Substitutions in a minibinder against an LTD domain-containing protein

The target was an LTD domain-containing protein.

Target sequence: MRIRTAAPIALAAATALAGSLLATAAPASAAAHQGGLHFGAVQFDGPGKDDRSKKSLNAEWVNIHNNSKKKVQLKGFKVKDDTGYTYTFGSYTIGAGKTVKVRTGKGKNVSGTVHWNRGSYVWNNTGDKARLIKPNGKLQDSCSWGKSTKANKGAKNCH

Starting minibinder sequence: QIIKMSEDEVSRHFPSDPAALLKLLERQLEEAKKVKTPRAKKLARKAERHMAEAQAAQREAQRQGGKPSDSAKRDLEFNMGKVNFLLQQIAQ

All structures and outcomes described here were computed, and none was tested experimentally.

1. With p.Asp70Phe, predicted binding was stronger than for the starting design, and the candidate became the running best. On binder helix 4, Asp70 had only grazed target Lys49 and Asp50, whereas Phe70 lay against both and against Asp51. The ring probably gave this loop a broader surface to rest on, and removing a negative charge near two aspartates may also have helped.

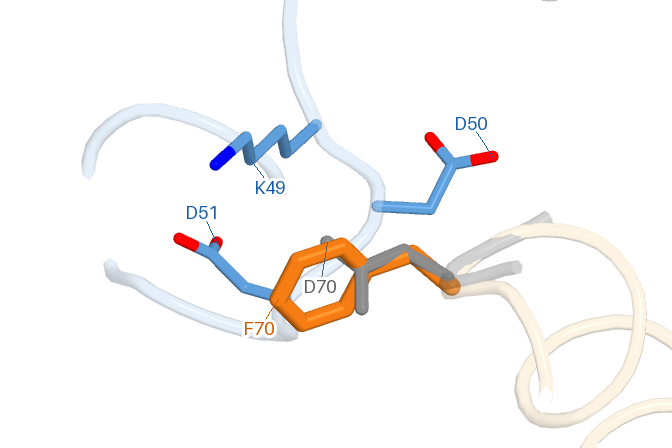
The p.Asp70Phe site, with the old side chain in gray, the new one in orange and target Lys49, Asp50 and Asp51 in blue. Here and below, any dashes link polar atoms that lie close in one sampled model; the discussion ignores those that don't recur across predictions.

2. The pair p.Glu53Gln + p.Gln55Arg, on helix 3, brought a predicted gain and was carried forward. Neither original residue had a steady target contact. Gln53 now brushed target Asn124 and Thr126, Arg55 still had no partner, and binder Lys82 lost its salt bridge to target Asp128. These contacts did not explain the gain, and neither substitution could be credited alone.

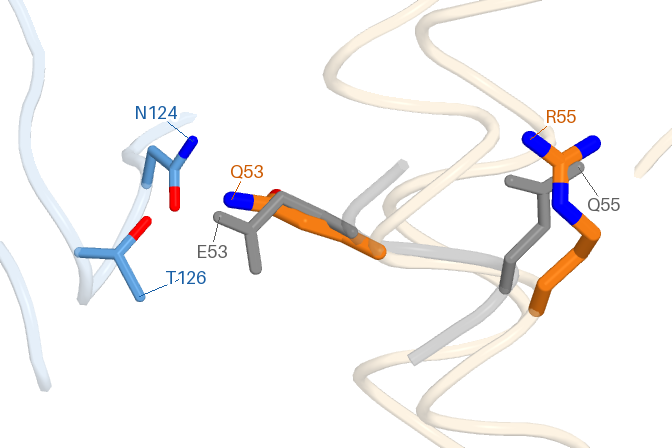
The substitutions p.Glu53Gln + p.Gln55Arg, shown with target Asn124 and Thr126.

3. The candidate with p.Gly81Glu was predicted to bind more tightly and became the running best. On helix 4, Gly81 had made a backbone hydrogen bond to target Tyr85. Glu81 instead formed a salt bridge with target Arg52 and a hydrogen bond to Ser120, while binder Arg74 lost its salt bridge to target Glu60. The new contacts may have contributed, but so may the replacement of a flexible glycine within a helix.

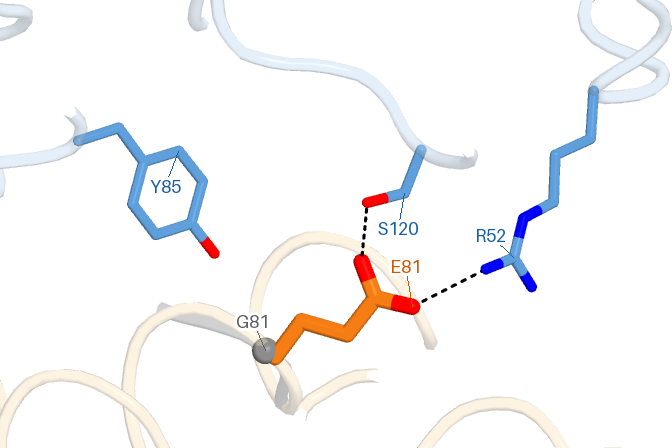
The p.Gly81Glu site beside target Arg52, Tyr85 and Ser120.

4. After p.Lys46Tyr + p.Phe70Arg, the modelled interaction got far weaker, and the running best stood. On helix 3, Lys46 had hydrogen-bonded to the backbone of target Asp82, which Tyr46 hardly reached. Arg70 only skimmed target Lys49 and Asp50, giving up the phenylalanine's packing. Binder Arg74 regained its salt bridge to target Glu60, but two separate footholds had loosened, and either could have caused the loss.

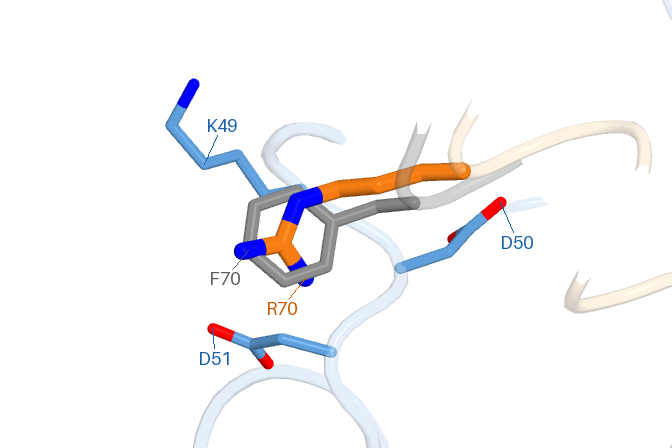
The p.Phe70Arg site with target Lys49, Asp50 and Asp51.

5. The substitution p.Phe70Tyr left predicted binding about the same and was not kept. Tyr70 covered target Lys49, Asp50 and Asp51 as Phe70 had, and the salt bridge from binder Arg74 to target Glu60 reappeared. The aromatic ring seemed to be the useful feature, with the hydroxyl adding no evident benefit.

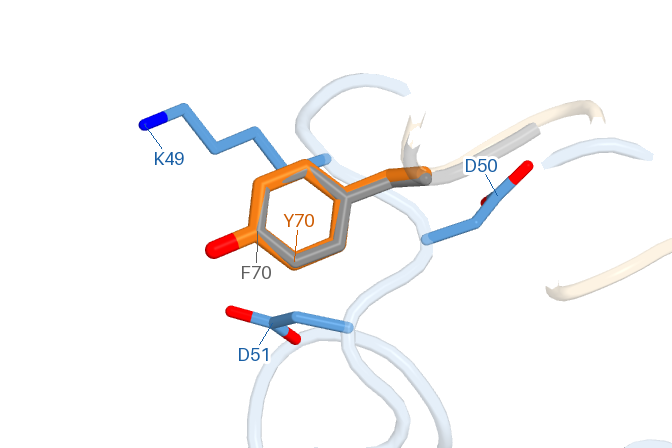
The p.Phe70Tyr site with target Lys49, Asp50 and Asp51.

6. With p.Phe78Leu, the modelled interaction got stronger, giving a new running best. Phe78, on helix 4, had rested against target Tyr121, Val122, Trp123 and Asn124, and Leu78 retained only Tyr121 and Asn124. However, binder Arg74 gained salt bridges to target Asp45 and Glu60, and binder Asn79 gained a hydrogen bond to target Asn124. Binder Glu7 lost one to target Ser120. The smaller side chain may have let its polar neighbours settle closer to the target.

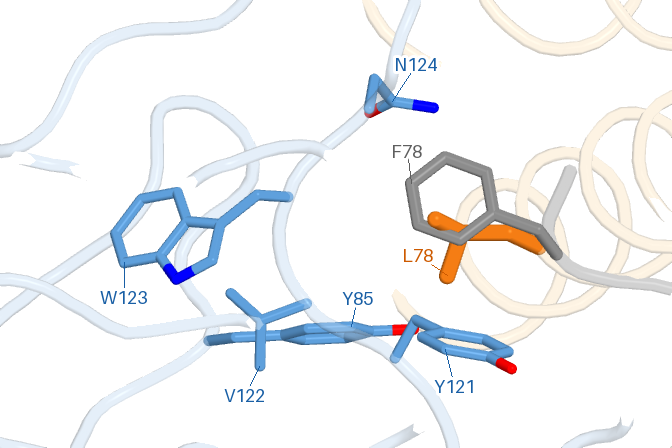
The p.Phe78Leu site among target Tyr85, Tyr121, Val122, Trp123 and Asn124.

7. Combining p.Phe70Arg + p.Asp75Tyr produced a large predicted loss, and both were discarded. Arg70 lay against target Asp50, formed a salt bridge with it and hydrogen-bonded to the Gly48 backbone, but lacked the ring's contacts with Lys49 and Asp51. On the same helix, Asp75 had grazed target Asn125, whereas Tyr75 leaned on Thr126. Binder Arg74 lost its hydrogen bond to target Asn125, and binder Asn79 and Lys82 each lost a contact with target Asn124. The new charge pair apparently could not offset these disruptions, though the arginine's own effect was not isolated.

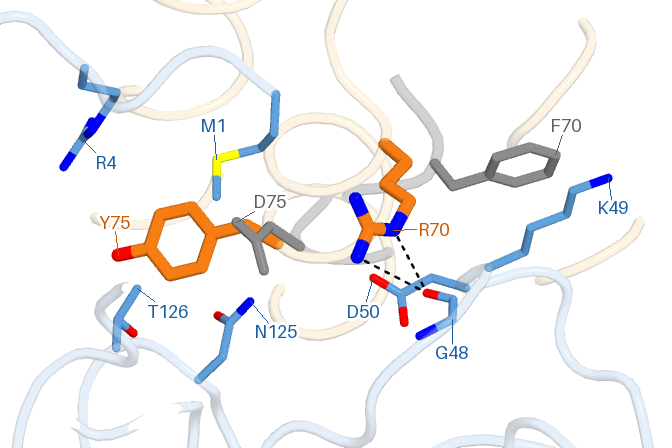
The substitutions p.Phe70Arg + p.Asp75Tyr, with target residues including Gly48, Lys49, Asp50, Asn125 and Thr126.

8. For p.Gln62Glu, predicted binding was essentially unchanged, so the running best kept Gln62. Neither side chain at this helix 3 position made steady contact with the target, which probably explained the tolerance for a new charge. A hydrogen bond appeared between binder Gln53 and target Thr126, without apparent benefit.

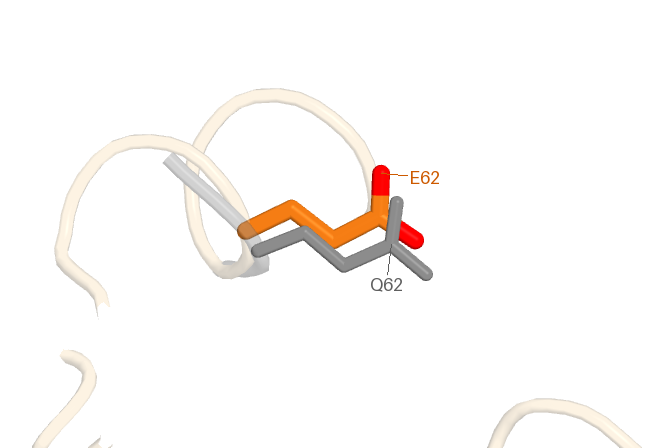
The p.Gln62Glu site, with no target residue near enough to be drawn.

9. The candidate carrying p.Lys4Pro + p.His13Arg was predicted to bind more tightly and replaced the running best. Binder position 4 lay in a loop and position 13 on helix 1, and neither engaged the target steadily before or after. The contacts therefore offered no explanation. An effect on the binder's own fold was possible, but could not be assigned to either substitution.

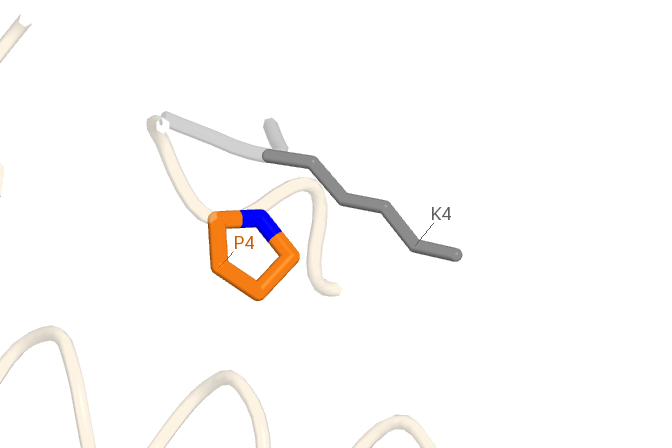
The p.Lys4Pro site, with no target residue within drawing range.

10. With p.Lys46Tyr + p.Phe85Met, predicted binding was weaker, and the pair was dropped. Tyr46 again lacked the lysine's hydrogen bond to the backbone of target Asp82. Met85, on helix 4, covered target Thr83, Gly84 and Tyr85 as Phe85 had. Binder Glu7 lost its salt bridge to target Arg118. At target Thr83, binder His50 traded a hydrogen bond for packing, and binder Gln89 gained a hydrogen bond to the backbone. Both candidates containing Tyr46 had now fared poorly, which cast suspicion on it without isolating it.

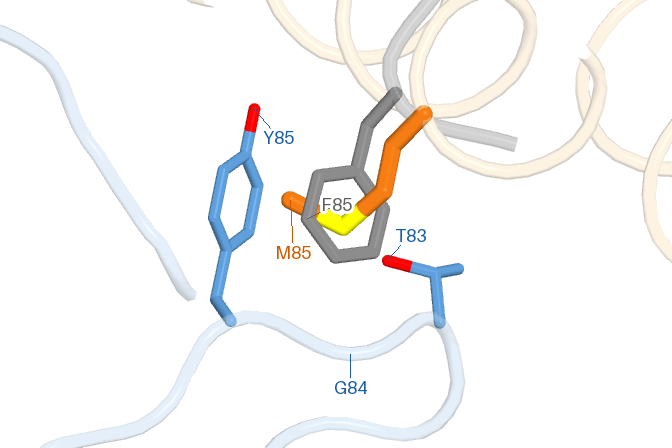
The p.Phe85Met site against target Thr83, Gly84 and Tyr85.

11. Introducing p.Asn79Thr + p.Lys82Tyr on helix 4 made predicted binding far weaker, and neither was retained. Asn79 had hydrogen-bonded to target Asn124. Lys82 had formed salt bridges with target Asp81 and Asp128, hydrogen-bonded to Asn124 and the Val122 backbone, and nestled against Thr83, Tyr85 and Asn124. The candidate could not be placed reliably on the target, so its new contacts were unknown. Losing a positive charge in this acidic site was a plausible cause, although Thr79 may have contributed.

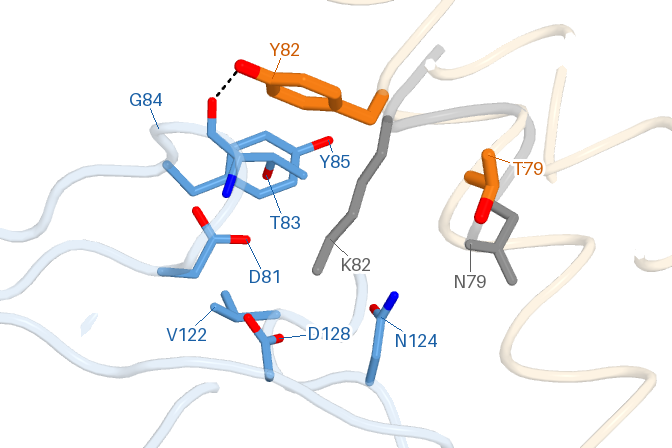
The substitutions p.Asn79Thr + p.Lys82Tyr, with target residues including Asp81, Thr83, Tyr85, Val122, Asn124 and Asp128.

12. The pair p.Phe14Val + p.Glu81Gly gave a predicted loss and was set aside. Position 14, on helix 1, had no steady target contact with either residue. Restoring Gly81 removed the salt bridge to target Arg52 and the hydrogen bond to Ser120, leaving a faint contact with Tyr85. Contacts gained elsewhere, including binder Leu78 against target Val122, did not compensate. The result agreed with candidate 3, though Val14 might also have disturbed the binder's fold.

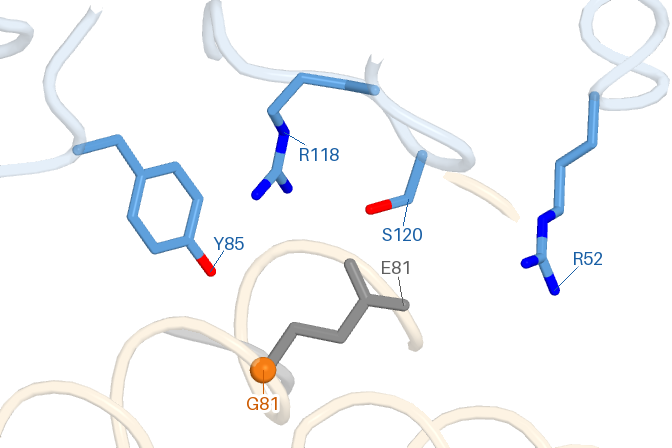
The p.Glu81Gly site with target Arg52, Tyr85, Arg118 and Ser120.

13. The candidate with p.Glu7Gln + p.Asn79Thr was predicted to bind more weakly and was not adopted. On helix 1, the neutral Gln7 hydrogen-bonded to target Tyr85 in place of the glutamate's salt bridge to Arg118. Thr79 scarcely reached target Asn124, to which Asn79 had hydrogen-bonded. Either missing polar contact could have accounted for the result.

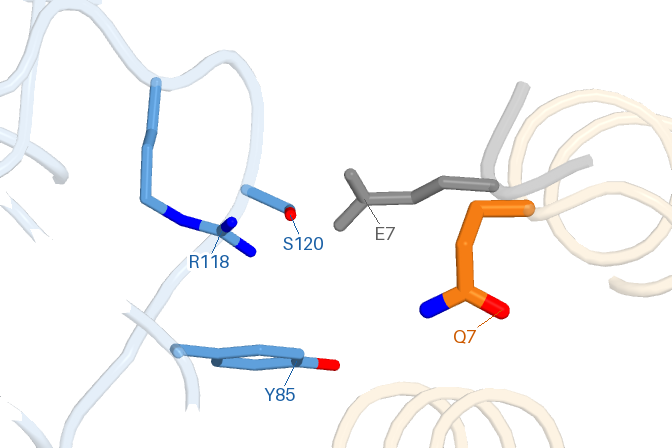
The p.Glu7Gln site near target Tyr85, Arg118 and Ser120.

14. With p.Phe85Pro, the modelled interaction got weaker, so Phe85 stayed. Its ring had covered target Thr83, Gly84 and Tyr85, whereas Pro85 made only glancing contact with Thr83 and Tyr85. Binder His50 and Gln89 changed contacts as in candidate 10, and binder Lys46 gained a salt bridge to target Asp82. The loss probably reflected reduced packing, proline's tendency to distort a helix, or both.

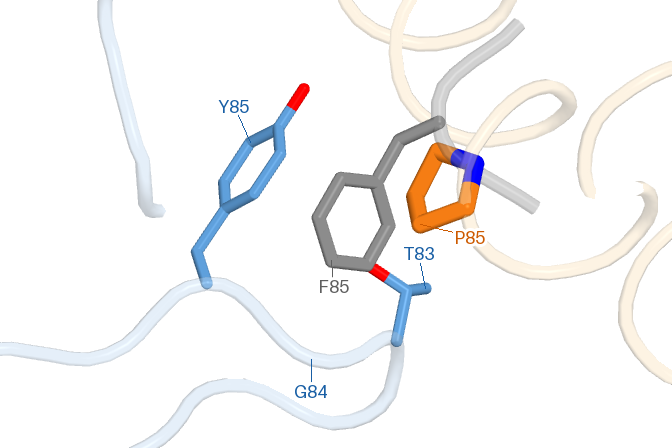
The p.Phe85Pro site with target Thr83, Gly84 and Tyr85.

15. After p.Ser11Leu + p.Glu81Leu, predicted binding was about level, and the running best was unchanged. On helix 1, Leu11 rested against target Arg52, replacing the serine's hydrogen bond. Leu81 gave up the glutamate's bonds to target Arg52 and Ser120 and only brushed Tyr85 and Ser120. The salt bridge was thus dispensable in this setting. Perhaps Leu11 compensated, or perhaps position 81 mainly needed a better helix former than glycine.

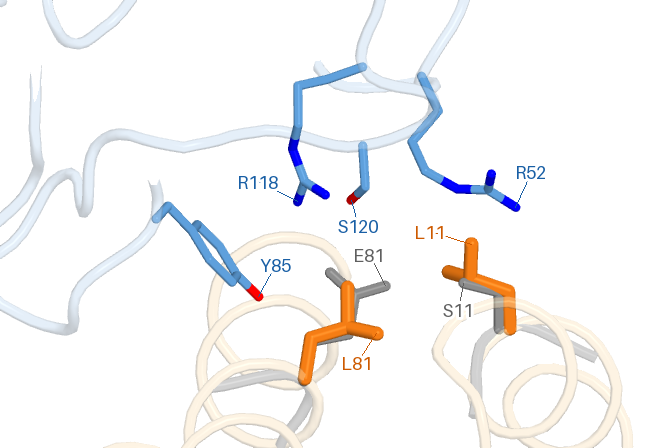
The substitutions p.Ser11Leu + p.Glu81Leu, with target Arg52, Tyr85, Arg118 and Ser120.

The best design overall was candidate 9, which carried p.Lys4Pro + p.His13Arg + p.Glu53Gln + p.Gln55Arg + p.Asp70Phe + p.Phe78Leu + p.Gly81Glu. Its predicted binding was far stronger than that of the starting design, and its interface was modelled with confidence.

Final sequence: QIIPMSEDEVSRRFPSDPAALLKLLERQLEEAKKVKTPRAKKLARKAERHMAQARAAQREAQRQGGKPSFSAKRDLELNMEKVNFLLQQIAQ

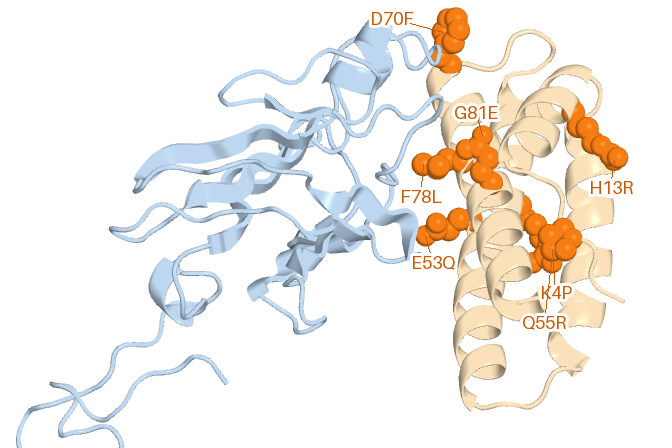
The final complex, with the target in pale blue, the binder in pale orange and the side chains that differ from the start as orange spheres.

The predictions favored an interface carried by binder helix 4: an aromatic ring at position 70 against target Lys49 to Asp51, leucine over phenylalanine at 78, a helix-forming residue such as glutamate at 81, and a large hydrophobic side chain at 85. Binder Arg74 supplied positive charge to target Asp50 and Glu60, as binder Lys82 did to target Asp81 and Asp128. Binder Glu7, Lys46, Asn79 and Lys82 appeared worth keeping, although each was changed only as part of a pair. Binder Arg49, His50, Arg74, Glu77 and Leu86 made contacts but were never varied.

The predictions disfavored aspartate at binder position 70, glycine at 81 and proline at 85, along with every pair containing Arg70, Tyr46 or Thr79, including the one that replaced Lys82 with tyrosine.